# Designing a minibinder against GreA

A proline in a surface loop, flanked by a leucine and a glutamine, marks this site on GreA, a transcription elongation factor from Spirochaetota. The binder is a 63-residue protein that meets it with two helices.

Target sequence: MNVTPITQKGYDKLRSKLTDLNNELKELPKIIGAAREKGDLKENAEYHAAREKQGLLNAHITKINSDLARARVIDPKALPQDTVTFGKVVTLTDLASQEIQTYHIVGPAETEFFKHGLSMHSELAKALLAKKKGDQITVIVPSGKNQYKIEEVSVI

Starting binder: MSEEELLRKMAEEFFRLLREQIEHIEELAERGEIELEDISEDEIEMILLSIMLIVMKRAKEQQ

Co-folded model of the target and the binder:
């Protein structure tokens, strides 16, 4: 699916992160220029570190801009209740270990902004979509099969 | 179950879920939790896709 939903919180966090990264990027040309002019071994190491950081910042900024361009803000409250969709908090019991796990089902670009954020495109989330409290699911992982029971579904 | 009967049941389930979703949205609007005029085309699409996914997965479980 080409639609890439995001919560308002995740969208705002991405925008804020983009601003912070751009501010950080603005200081690097001055540092790079000063290090180049000094020309000793220590200054060469500082120069190379700054250039590497600049490259990483540019790549990160490019990714965030791409994510924002594809993102569509969706209010989770407007989606079907009582079933697993984007915008739900899902509590699971791992049937082998009896461990309780809780995930926030969110867009792929915002997972880092939620405690246990889970991309709706992940294999676990795909197995959970459209299920409801009481349902059991099986997810194929490299280590074998994991089985879970859905204990609770609520809105983020 | 015949292909025609399955499709009829899926259509009935789709429209039942859609009706329930419309009622839910109206209730949220009455409580001031959303504004009906602010519901975007993207949200409408996501609602419809979510309902279709539910219907399709329930039909598959009856196999």
């Amino acid at each position: 699916m080409n639609v890439t939903p995001i919560t308002q919180k995740g969208y705002d966090k991405l925008r804020s992160k983009l601003t912070d990264l751009n501010n950080e990027l603005k200081e690097l040309p001055k540092i790079i220029g000063a290090a180049r002019e000094k020309g000793d071994l220590k200054e060469n190491a500082e120069y190379h570190a700054a250039r590497e950081k600049q490259g990483l910042l540019n790549a990160h900024i490019t990714k965030i801009n791409s994510d924002l361009a594809r993102a569509r803000v969706i209010d989770p409250k407007a989606l079907p209740q009582d079933t697993v969709t984007f915008g739900k908090v899902v509590t699971l019991t791992d049937l082998a270990s009896q461990e309780i796990q809780t995930y926030h089902i969110v867009g792929p670009a915002e997972t880092e902004f939620f405690k246990h954020g889970l991309s709706m495109h992940s294999e676990l989330a795909k197995a959970l979509l459209a299920k409801k409290k009481g349902d059991q699911i099986t997810v194929i992982v490299p280590s074998g099969k994991n089985q879970y029971k859905i204990e609770e579904v609520s809105v983020i | 179950m015949s292909e025609e009967e399955l499709l009829r049941k899926m259509a009935e389930e789709f429209f039942r879920l859609l009706r329930e979703q419309i009622e839910h949205i109206e209730e949220l609007a009455e409580r001031g939790e959303i504004e009906l005029e602010d519901i975007s085309e993207d949200e409408i699409e996501m609602i419809l896709l979510s309902i279709m996914l539910i219907v399709m997965k329930r039909a598959k479980e009856q196999q």

Every structure and binding outcome here is computed, and none is measured. At the start, binder helix 1 lies along target K77 to Q81, which includes that proline, P80. Helix 2 reaches from target R72 across to A130 and K131. Each mutant is built on the current lead and compared with it.

1. Q: Does the Q21S mutant hold onto the target as well as the starting design? A: Yes, and it is predicted to do even better, becoming the current lead. In helix 1, glutamine hydrogen-bonds to the backbone of target A78 and L79 and touches P80. Serine keeps only the A78 bond, but binder L17 and E20 now rest against P80. The smaller side chain may let the helix settle closer.

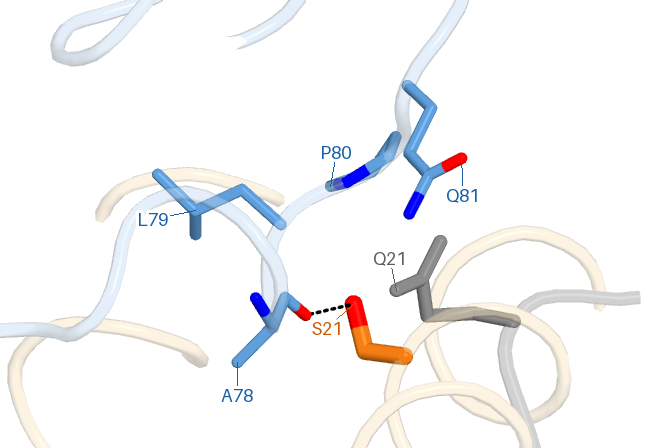
Q21S beside target A78, L79, P80 and Q81, with the old side chain gray, the new one orange and target residues blue. These views use one predicted model apiece and draw its polar contacts as dashes; the text counts only contacts that most of the models share.

2. Q: What is the expected binding outcome of E33Y+D42E? A: Probably much weaker binding. The binder's loop residue E33 loses its salt bridge to target K77, and tyrosine finds no lasting partner. Binder position 42 keeps its bridge to target R72. The lost charge pair is the likelier cause, though neither substitution is tested alone.

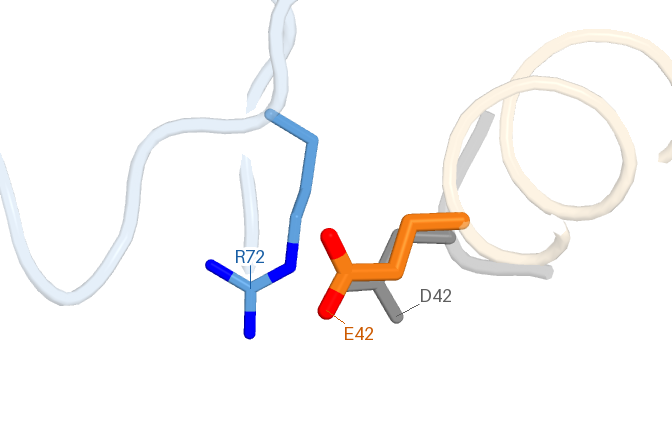
D42E beside target R72.

3. Q: Does H24N bind better or worse than the current lead? A: Better, by prediction, and it is carried forward. Asparagine keeps histidine's contacts with target A78 and Q81 and adds a hydrogen bond to the L79 backbone. Its compact amide seems well suited to fastening helix 1 to this loop.

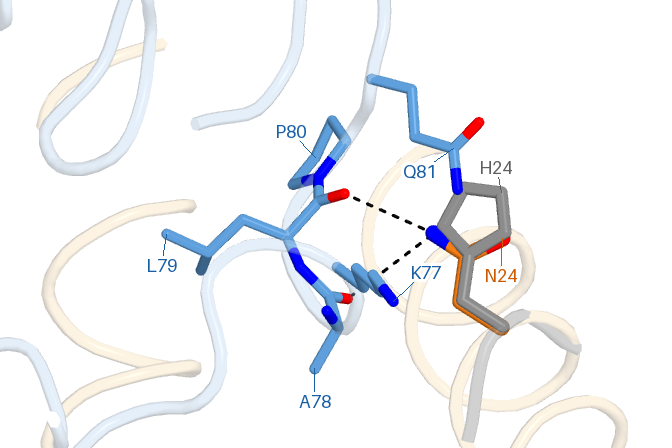
H24N beside target K77, A78, L79, P80 and Q81.

4. Q: Could I34L weaken the interaction? A: Unlikely; predicted binding stays similar, and the lead keeps I34. This binder loop residue only grazes target D75, and leucine makes no regular contact, so there appears to be little to lose.

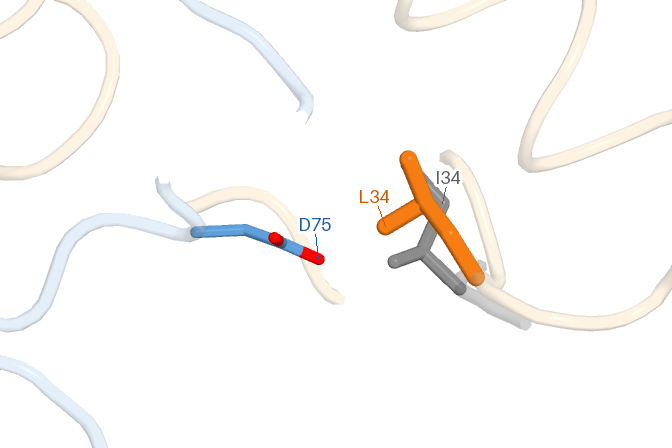
I34L beside target D75.

5. Q: Does R58Y+E61G bind less well than the current lead? A: Yes, far less well in the model. Near the end of helix 2, R58 hydrogen-bonds to target T83 and the A130 backbone, while binder E61 pairs with target K131. Neither replacement holds a contact, and glycine may also loosen the helix. The two effects cannot be separated here.

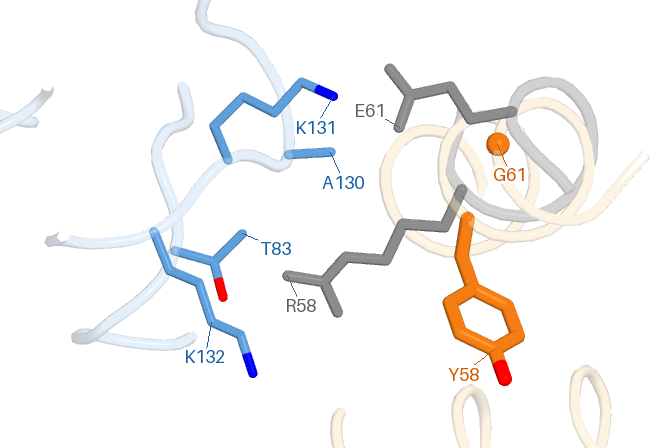
R58Y+E61G beside target T83, A130, K131 and K132.

6. Q: If S21V+D42E were the only difference from the lead, would binding remain the same? A: Yes, it is expected to stay about level, and neither is kept. Valine trades serine's hydrogen bond to target A78 for packing against L79 and P80, perhaps an even exchange. Glutamate again preserves the salt bridge to target R72.

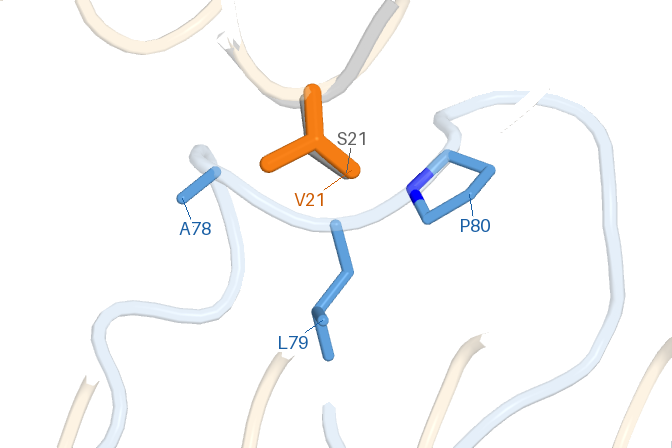
S21V beside target A78, L79 and P80.

7. Q: Does I54W hold onto the target as well as before? A: No, its predicted hold is weaker. Tryptophan still lies against target T83, T85 and A130 and adds a bond to the K131 backbone. However, its helix 2 neighbours K57 and R58 lose hydrogen bonds to target L129 and T83, respectively. The bulky ring may displace them, at a cost that R58's new salt bridge to target D135 does not repay.

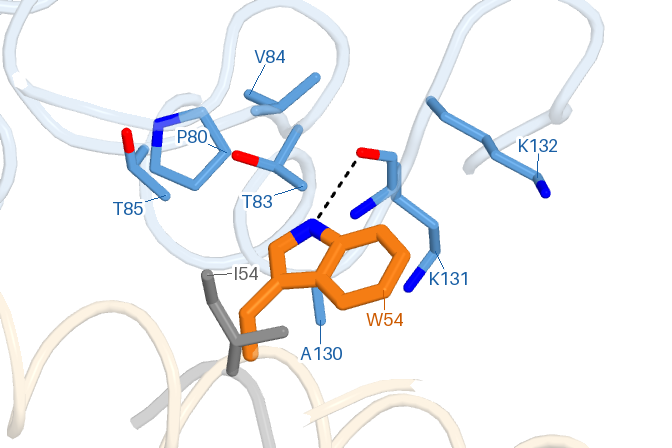
I54W beside target P80, T83, V84, T85, A130, K131 and K132.

8. Q: What is the expected outcome of I47L+E61Q? A: Probably unchanged binding, so the lead stands. Binder position 47 shifts its packing from target L79 to I74, and glutamine gives up the salt bridge to target K131. Either that bridge is dispensable, or new packing by binder L53 and I54 compensates.

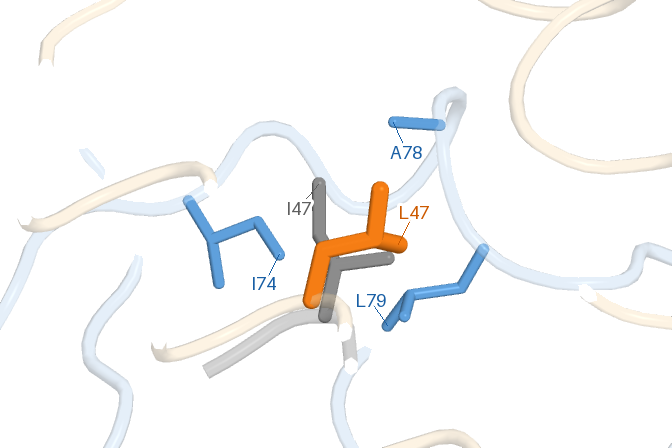
I47L beside target I74, A78 and L79.

9. Q: Is K57Q a better or worse binder than the lead? A: Neither; it is computed to be about the same and is set aside. Glutamine loses lysine's hydrogen bonds to the backbone of target K126 and L129 but lies against L129 and A130. Packing may be enough at this spot on helix 2.

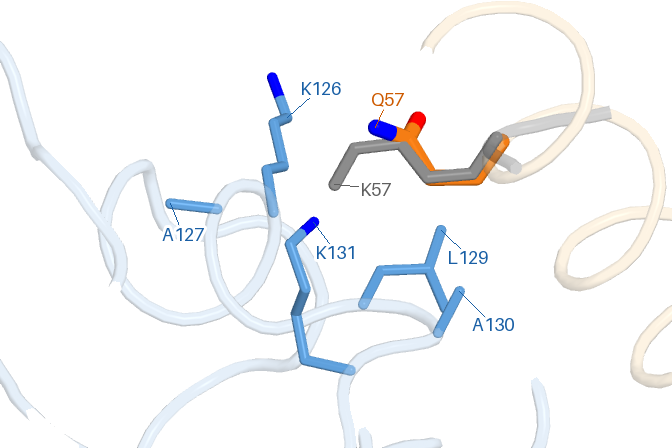
K57Q beside target K126, A127, L129, A130 and K131.

10. Q: Could D42S weaken the interaction? A: Unlikely; modelled binding is similar, and D42 stays. Serine gives up the salt bridge and only brushes target R72. This charge pair, early in helix 2, may add little because water competes for both partners.

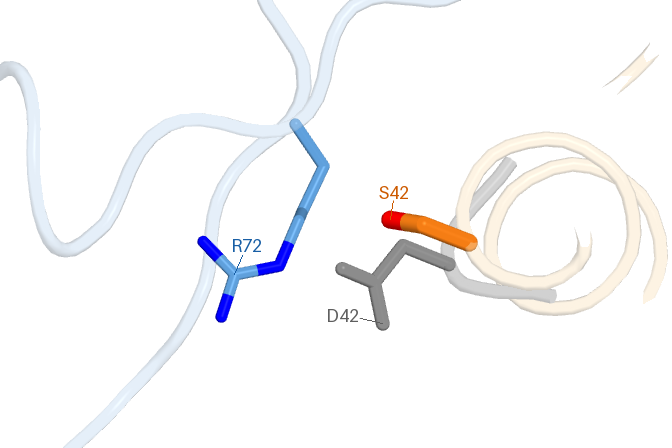
D42S beside target R72.

11. Q: Does L17K+L53M bind less well than the lead? A: Yes, the predicted drop is large. Lysine in helix 1 still touches target P80 and gains polar bonds to D82 and T83, but binder E43 loses target I74 and D75, and binder I54 loses target A130. Methionine, like the leucine it replaces, hardly reaches target L129. Lysine's new partners may pull the binder askew, although this pair alone cannot show that.

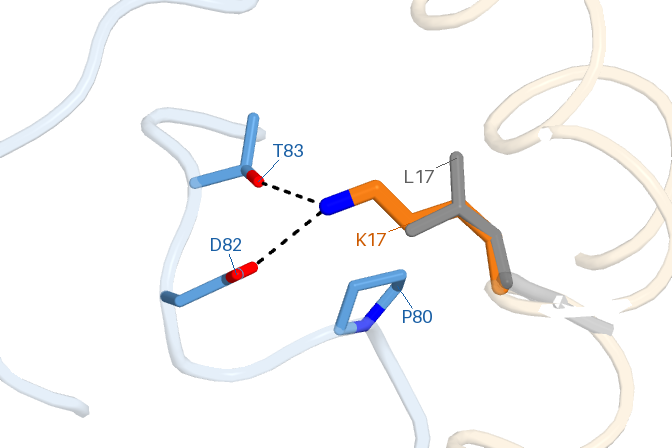
L17K beside target P80, D82 and T83.

12. Q: With S50I+K60E as the only difference, would binding remain the same? A: No, it is predicted to increase, and both substitutions join the lead. In the middle of helix 2, serine scarcely meets target L79, whereas isoleucine nestles against P5, L79 and T85. Binder position 60 has no stable contact either way. Filling a largely nonpolar patch is a plausible explanation, but the charge reversal could also contribute.

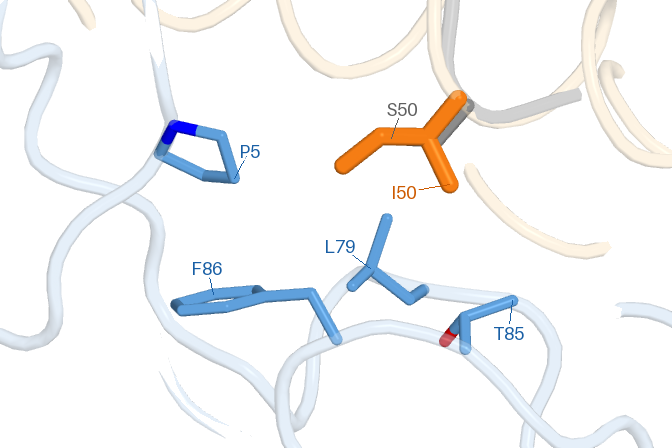
S50I beside target P5, L79, T85 and F86.

13. Q: Does M46F hold on as well as the new lead? A: No, it holds less well in the prediction. From helix 2, flexible methionine reaches target V3, T4, P5, R72 and I74. Phenylalanine loses T4 and R72, and binder I47 and I50 also lose some packing. A rigid ring seems to follow this surface less closely.

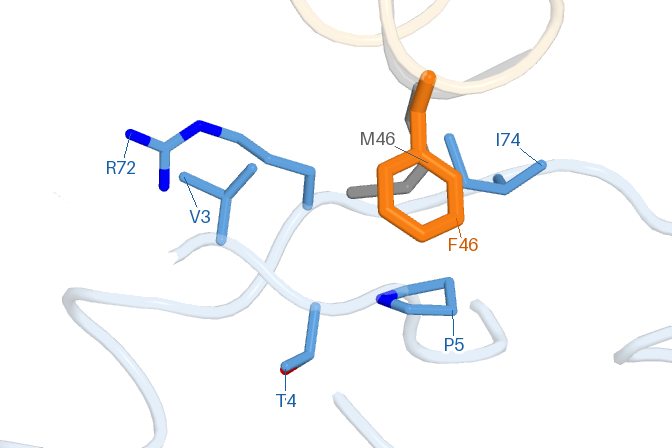
M46F beside target V3, T4, P5, R72 and I74.

14. Q: What binding outcome is expected for N24I? A: Probably a steep decline. Isoleucine's side chain cannot hydrogen-bond to the target L79 backbone, and it loses A78 while keeping Q81. The bridge from binder E33 to target K77 also disappears. Together with H24N, this suggests that a well-placed polar group matters here.

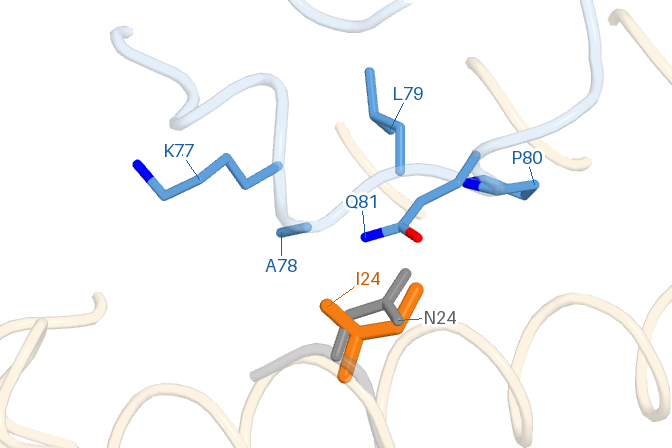
N24I beside target K77, A78, L79, P80 and Q81.

15. Q: Does L17K alone bind less well than the lead? A: Yes, predicted binding is far poorer. The mutant cannot be placed reliably on the target, so its contacts are unknown. Leucine rests on target P80, and a charge probably suits that nonpolar ring badly. This supports L17K as the cause of the drop in mutant 11.

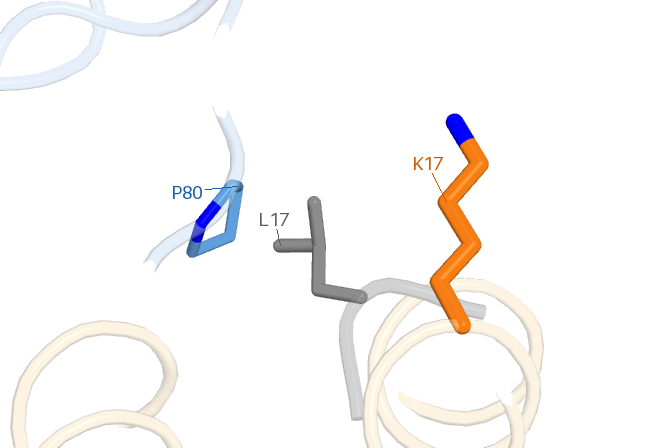
L17K beside target P80, with the mutant laid onto the earlier design's pose.

16. Q: Could L28N weaken the interaction? A: Yes, it is predicted to weaken it greatly. Leucine in helix 1 leans on target K77, while asparagine makes no lasting contact. The binder shifts, and its E33 loses the salt bridge to K77. Leucine may support the lysine's hydrocarbon stem, positioning the charged tip for pairing.

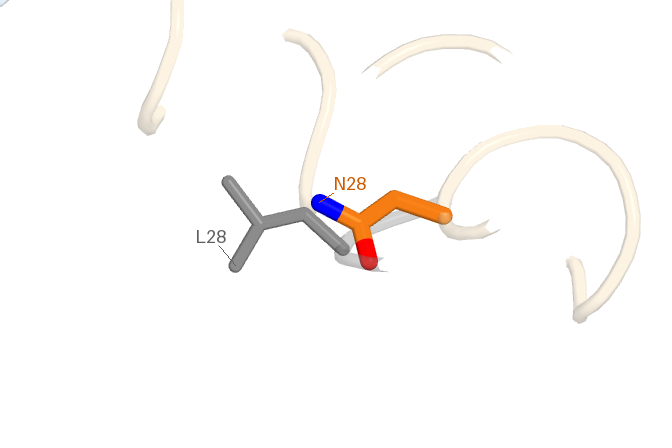
L28N, with the old binder laid onto the new pose and no target residue close enough to draw.

The best design carries Q21S+H24N+S50I+K60E. It is predicted to bind far better than the start, with a confidently modelled interface.

Final binder: MSEEELLRKMAEEFFRLLRESIENIEELAERGEIELEDISEDEIEMILLIIMLIVMKRAEEQQ

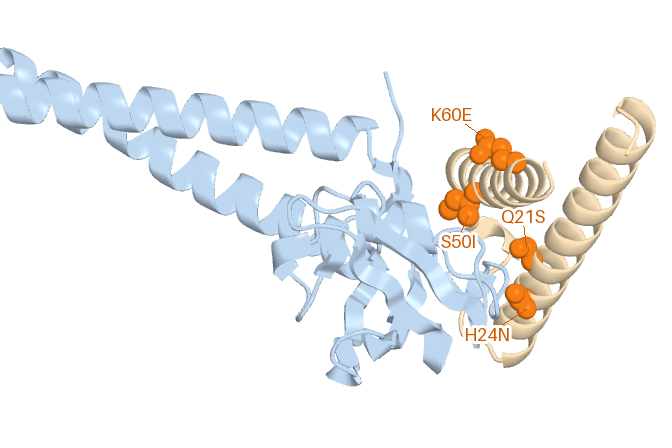
The final complex, with the target pale blue, the binder pale orange and side chains that differ from the start as orange spheres.

On helix 1, the predictions favor leucines at 17 and 28, against target P80 and K77. They also favor a small residue at 21, either serine or valine, and asparagine at 24 to bond with the target L79 backbone. Binder E33 looks worth keeping, since its bridge to target K77 vanishes in several of the large predicted losses.

On helix 2, they favor flexible methionine at 46 and branched nonpolar side chains at 47, 54 and probably 50. Binder R58 is a sensible residue to preserve, though it is never changed alone. Positions 42 and 57, like loop position 34, tolerate the substitutions tried. The changes to avoid are aromatic rings at 46 or 54, lysine at 17, isoleucine at 24, asparagine at 28, and removing the contacts of 58 and 61 together.